Nanobody design against a GIY-YIG domain-containing protein

The nanobody covers a beta strand on its target, a GIY-YIG domain-containing protein, along with part of a nearby helix. This surface mixes acidic, aliphatic and aromatic side chains with backbone groups available for hydrogen bonding. All structures and outcomes here are computed predictions, and none comes from an experiment.

Target sequence: MSYFTYILRCSDDSFYTGSTNDIEKRLHEHNNLKSGAHYTKIRRPVELVYHEVFETMSEARKREYVIKQLTRKEKMILIEDCET

Starting nanobody: QVQLVESGGGVVQPGRSLRLSCAASGSIIYFPLMGWYRQAPGKQRELVASISSSGSRTNYADSVKGRFTISRDNSKNTMYLQMNSLKPEDTAVYYCYAKGGYYTYYGDREKYDYWGQGTQVTVSS

Residues are numbered sequentially along each chain, without an antibody scheme. At the start, the binder's CDR1 loop lies against target F4, I23, E24, L27 and V49. Its CDR2 serines gather around target E47, and CDR3 runs along target Y50 to F54. All mutations are in the binder. Each variant is made from and compared with the working design, the best so far, and its mutations carry forward only where stated.

The first variant combines G to A at position 100 with Y to V at position 103. In CDR3, G100 grazes target H51 and Y103 rests on target V53. The pair underperforms in silico and gives no reliable pose. Added bulk at the glycine or lost aromatic packing could be responsible.

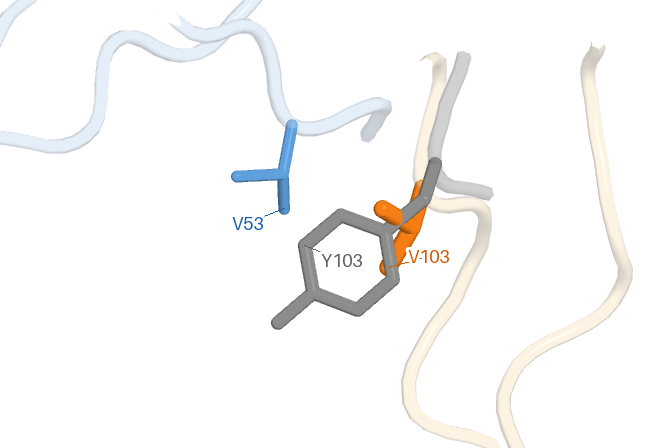
Y to V at position 103 beside target V53, with the old side chain gray, the new one orange and the target blue. Each close-up shows one of several predicted models, with close polar atoms joined by dashes; the text goes by what most predictions agree on, which may be fewer bonds.

S to T at position 27 changes a CDR1 residue in marginal contact with target E24. Predicted binding is much weaker, and the binder cannot be placed with confidence. So faint an original contact does not explain the size of the loss.

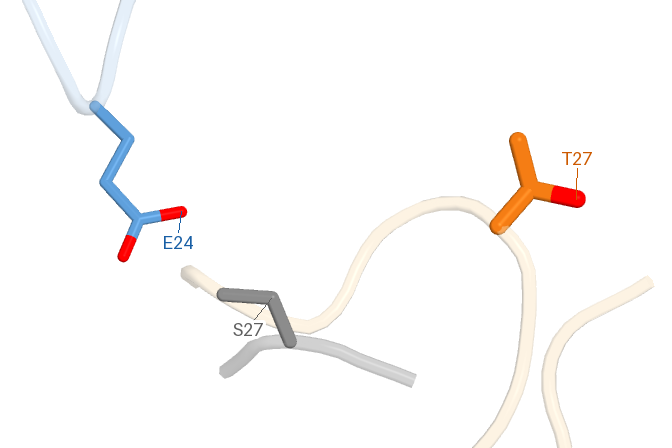
S to T at position 27 near target E24, with the variant laid onto the earlier design's pose.

Next come P to L at position 32 and Y to R at position 112. P32 sits on target V49, while Y112 hydrogen-bonds to target H51 and leans on V53. This variant comes out ahead in the prediction and becomes the working design. L32 reaches across target L48, V49, Y50 and H51, whereas R112 makes no lasting contact. Broader nonpolar packing by leucine is a plausible cause, but neither mutation is tested alone.

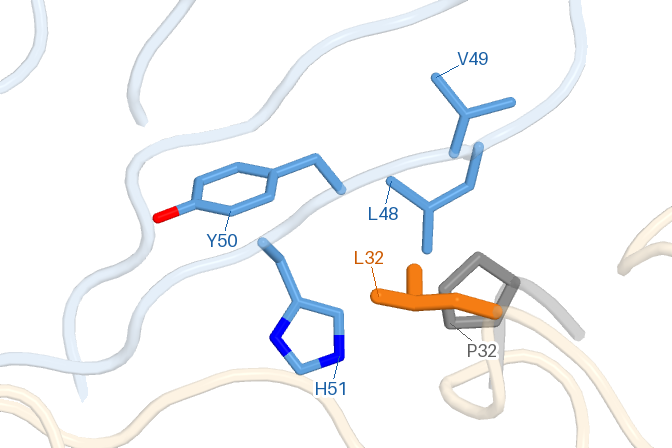
P to L at position 32, with target L48, V49, Y50 and H51.

Y to G at position 102 is paired with T to S at position 104. Y102 lies against target Y50 and E52 and pairs its backbone with H51 and V53; T104 bonds to the backbone of target V53 and touches F54. The result is computed to be highly unfavorable, with no dependable pose. Both mutations remove packing surface, and glycine may also loosen a segment that pairs with the target strand.

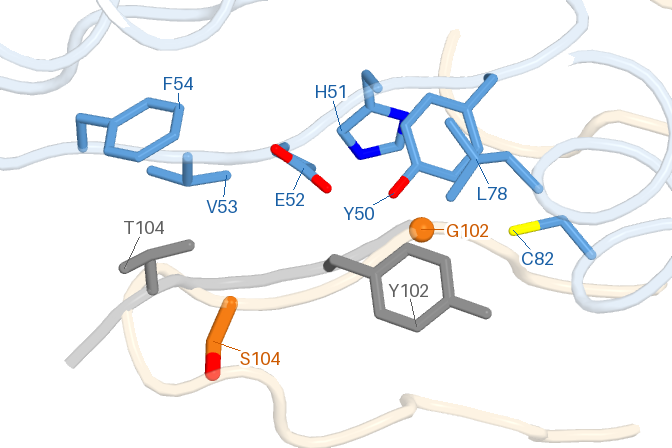
Y to G at position 102 and T to S at position 104, along target Y50 to F54.

L to F at position 32 alters the leucine spanning target L48 to H51. The variant falls far behind in the prediction, and no convincing complex emerges. Since both residues are hydrophobic, the likely problem is that the larger, rigid ring does not fit.

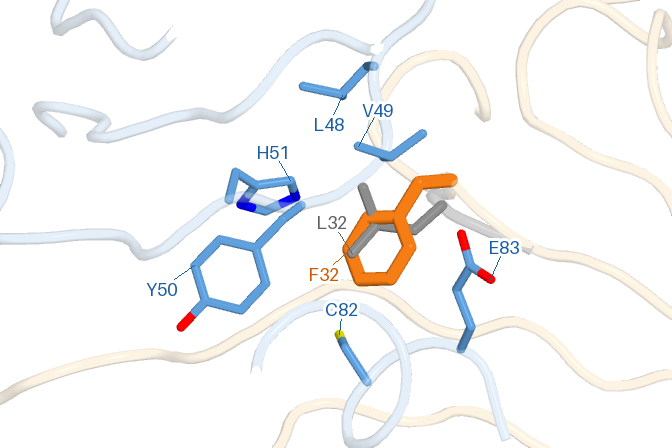
L to F at position 32, with target L48 to H51, C82 and E83.

L to P at position 33 replaces a residue that only brushes target C82. The mutation is expected to hurt. P33 skims target L48, and contacts shift elsewhere: binder F31 gains target E24 and L27, and the G101 backbone bonds to target H51, but binder I29, Y30 and L32 lose target E24, I23 and L48, respectively. Proline's backbone constraint probably reshapes CDR1.

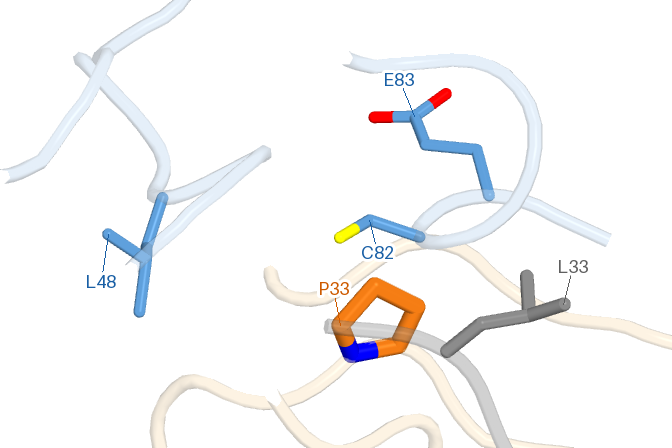
L to P at position 33, with target L48, C82 and E83.

T to V at position 104 exchanges a hydroxyl for a methyl on a residue that meets target F54 and pairs with the V53 backbone. It outperforms the working design in silico and is carried forward. V104 keeps both contacts and adds packing against target E52, although binder G100 loses a backbone bond to target H51. A nonpolar group of similar size likely suits the F54 ring and the E52 methylenes better.

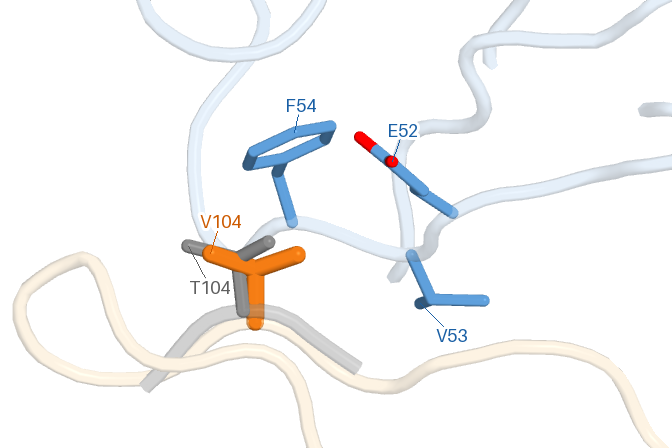
T to V at position 104, with target E52, V53 and F54.

S to N at position 53 comes with R to N at position 109. S53 touches target L48 and bonds to its backbone. R109 hydrogen-bonds to target Y50 and forms a salt bridge with E52, despite the nearby positive charge of target R63. The variant underperforms by a wide margin in silico. N53 retains only the packing, and N109 has no stable contact. Binder Y102 and K111 gain polar contacts with target D81, while binder Y103 loses a bond to target E55 and V104 leaves target E52. Losing the salt bridge may matter most, though that is not isolated.

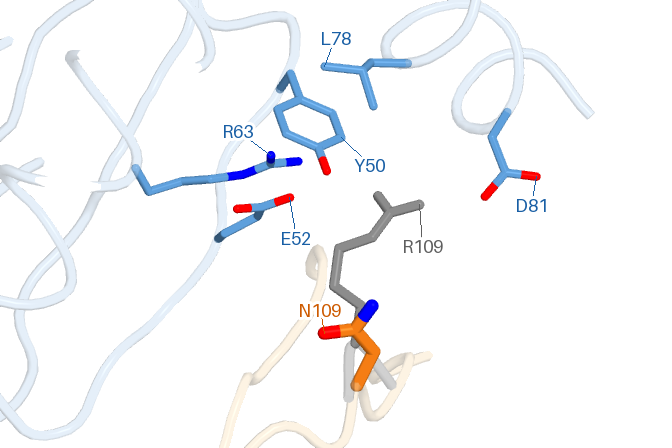
R to N at position 109, with target Y50, E52, R63 and D81.

Another variant joins L to S at position 33, G to P at position 55 and V to I at position 104. L33 and G55 lightly touch target E83 and E47, respectively, and V104 sits along target E52 to F54. Predicted binding is far weaker, without a trustworthy pose. Proline may distort the CDR2 turn, but the three effects cannot be separated.

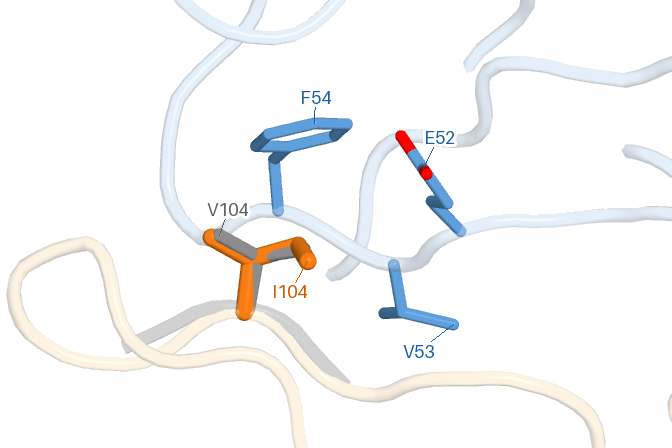
V to I at position 104, with target E52, V53 and F54.

I to R at position 29 accompanies R to Y at position 57. I29 rests on target E24 and L27, and R57 lies near the similarly charged target R9. The combination is computed to be unfavorable. R29 keeps only E24, without a salt bridge. Y57 and binder S52 pack against target E47, but binder S56 loses its bond there and Y30 leaves target F4. These losses may outweigh any relief from charge repulsion.

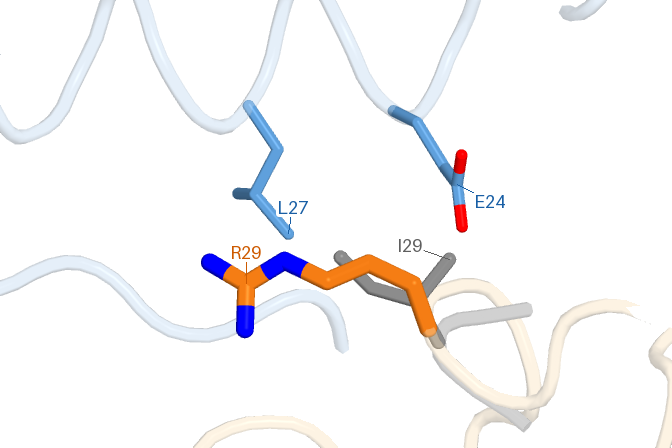
I to R at position 29, with target E24 and L27.

I to V at position 29, L to D at position 32 and S to N at position 54 are tried together. I29 contacts the target helix, L32 covers target L48 to H51 and C82, and S54 bonds to target E47 through both backbone and side chain. The set comes out far behind in the prediction, with its placement unresolved. Burying aspartate against a largely nonpolar patch is a likely, unproven cause.

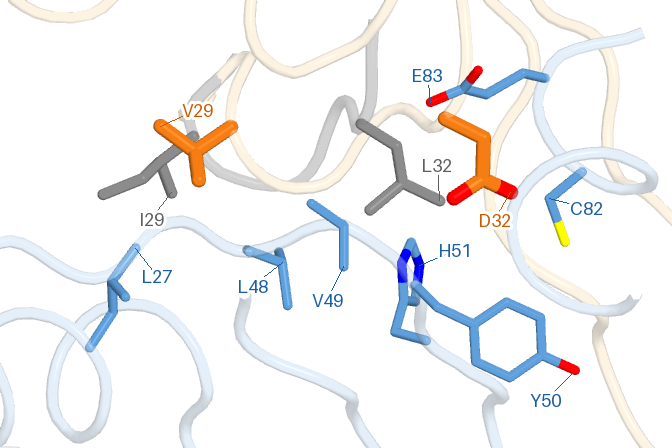
L to D at position 32 and I to V at position 29, with target L27 and L48 to H51.

S to A at position 53 is combined with V to I at position 104. S53 bonds to the backbone of target L48, and V104 lies along target E52 to F54. Predicted binding is weaker. I104 keeps valine's contacts and binder G100 regains its bond to target H51, but A53 only grazes target E47 and L48. Either looser CDR2 contact or isoleucine's extra bulk could account for this.

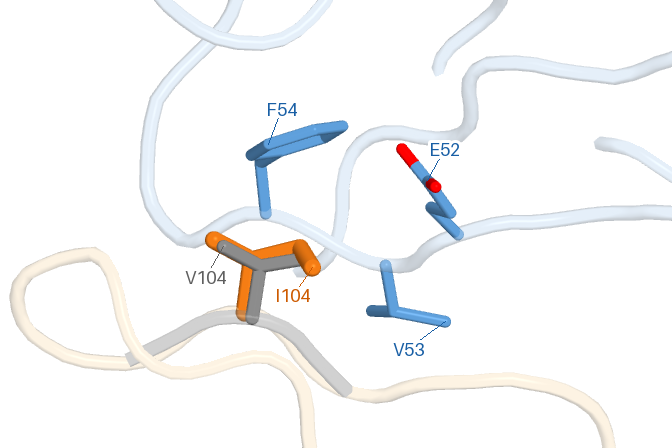
V to I at position 104 beside target E52, V53 and F54.

S to T at position 56, R to I at position 57 and V to R at position 104 follow. S56 hydrogen-bonds to target E47, R57 is near target R9, and V104 touches target E52 and F54. These mutations are expected to hurt greatly, and no credible pose results. Arginine may be too long and polar for valine's site, though the CDR2 changes could contribute.

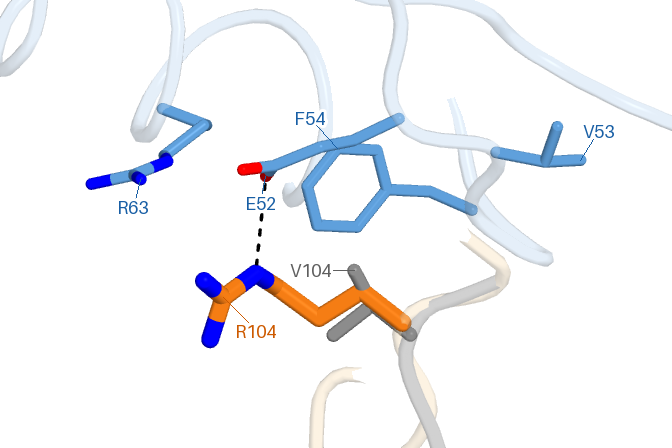
V to R at position 104, with target E52, V53, F54 and R63.

S to H at position 52 replaces another hydrogen-bond partner of target E47. The variant comes out behind in the prediction. H52 contacts target E83 instead, and binder S56 also loses its bond to E47. The ring seems too large to preserve the cluster of hydroxyls around that carboxylate.

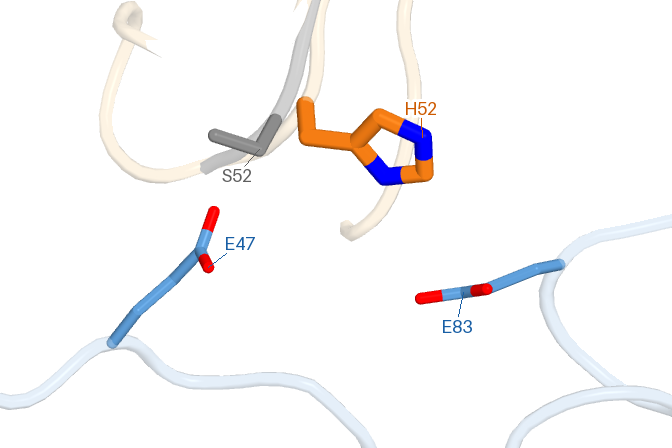
S to H at position 52, with target E47 and E83.

G to A at position 101 adds a methyl to a residue in faint contact with target H51 and C82. It is computed to be strongly unfavorable, leaving no reliable pose. Glycine may provide the clearance or backbone angles that let binder Y102 pair with the strand.

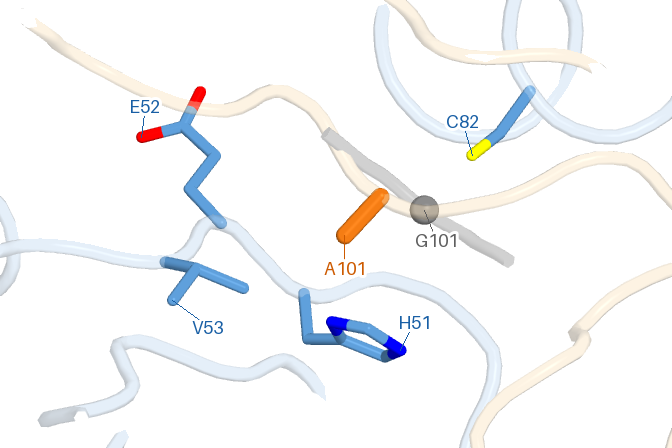
G to A at position 101, with target H51, E52, V53 and C82.

Y to H at position 30 is tested with L to P at position 32 and V to T at position 104. Y30 lies on target F4 and I23 and bonds through its backbone to H51, while L32 and V104 cover the target strand. The variant underperforms severely in silico, and its pose is uncertain. Two mutations restore starting residues, which casts suspicion on the smaller, more polar histidine without isolating it.

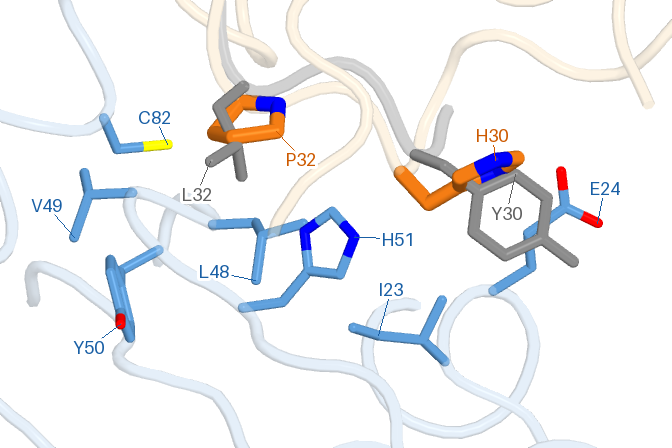
L to P at position 32 and Y to H at position 30, with target I23, E24 and L48 to H51.

L to P at position 32 is also tried with S to A at position 53 and S to N at position 54. L32 covers target L48 to H51 and C82, while S53 and S54 hydrogen-bond to target L48 and E47, respectively. Predicted binding is stronger, and all three are kept. P32 touches target L48 and V49. A53 and N54 both bond to target E47 through their backbones, and rest on L48 and E47, respectively. Binder Y30 loses its bond to target H51, and R109 its packing against target E52. Each mutation has appeared in a losing combination, so the loops may settle differently together; the contacts alone do not explain the gain.

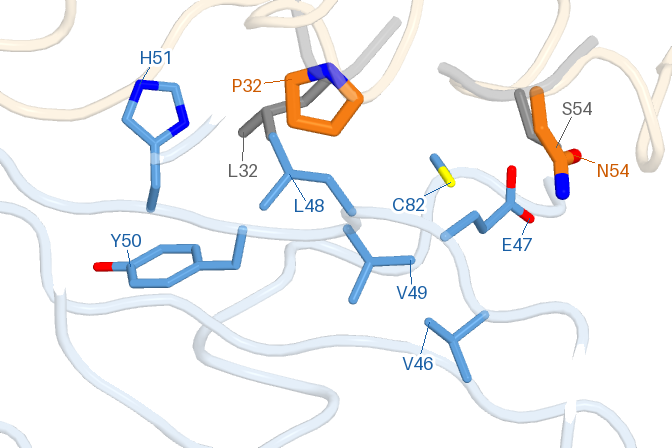
L to P at position 32 and S to N at position 54, with target V46 to H51 and C82.

This last variant is the best overall and comes out far ahead of the start in the prediction, with moderate confidence in its interface. It carries S to A at position 53, S to N at position 54, T to V at position 104 and Y to R at position 112, with proline restored at position 32.

Final nanobody: QVQLVESGGGVVQPGRSLRLSCAASGSIIYFPLMGWYRQAPGKQRELVASISANGSRTNYADSVKGRFTISRDNSKNTMYLQMNSLKPEDTAVYYCYAKGGYYVYYGDREKRDYWGQGTQVTVSS

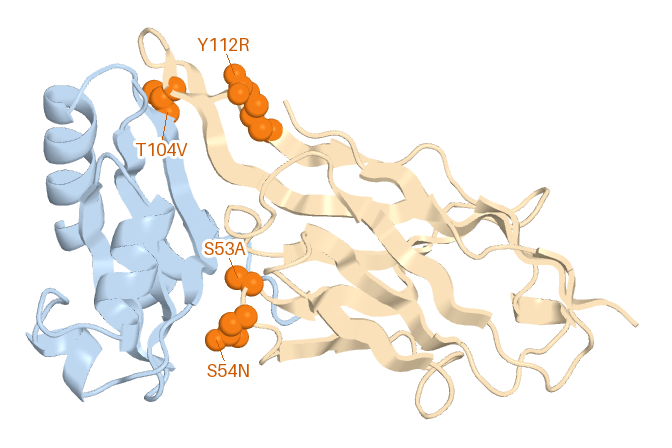
The final complex, with the target pale blue, the binder pale orange and side chains that differ from the start as orange spheres.

The predictions favor a binder whose CDR3 pairs with the backbone of target H51 and V53. The preferred arrangement has glycine at position 101, tyrosines at 102 and 103 against target Y50 and V53, a compact nonpolar valine at 104 beside target F54, and arginine at 109 reaching target Y50 and E52. In CDR2, they favor surrounding target E47 with hydrogen-bond donors: small hydroxyl side chains at 52 and 56, and backbone groups at 53 and 54. In CDR1, they favor isoleucine at 29 and tyrosine at 30 against the target helix, with proline or leucine at 32 depending on the accompanying residues.

Single mutations argue against threonine at binder position 27, phenylalanine at 32, proline at 33, histidine at 52 and alanine at 101. Charged residues at 29, 32 or 104 and shorter side chains at 102, 103 or 109 also look unfavorable in the predictions, though that evidence comes only from combined mutations.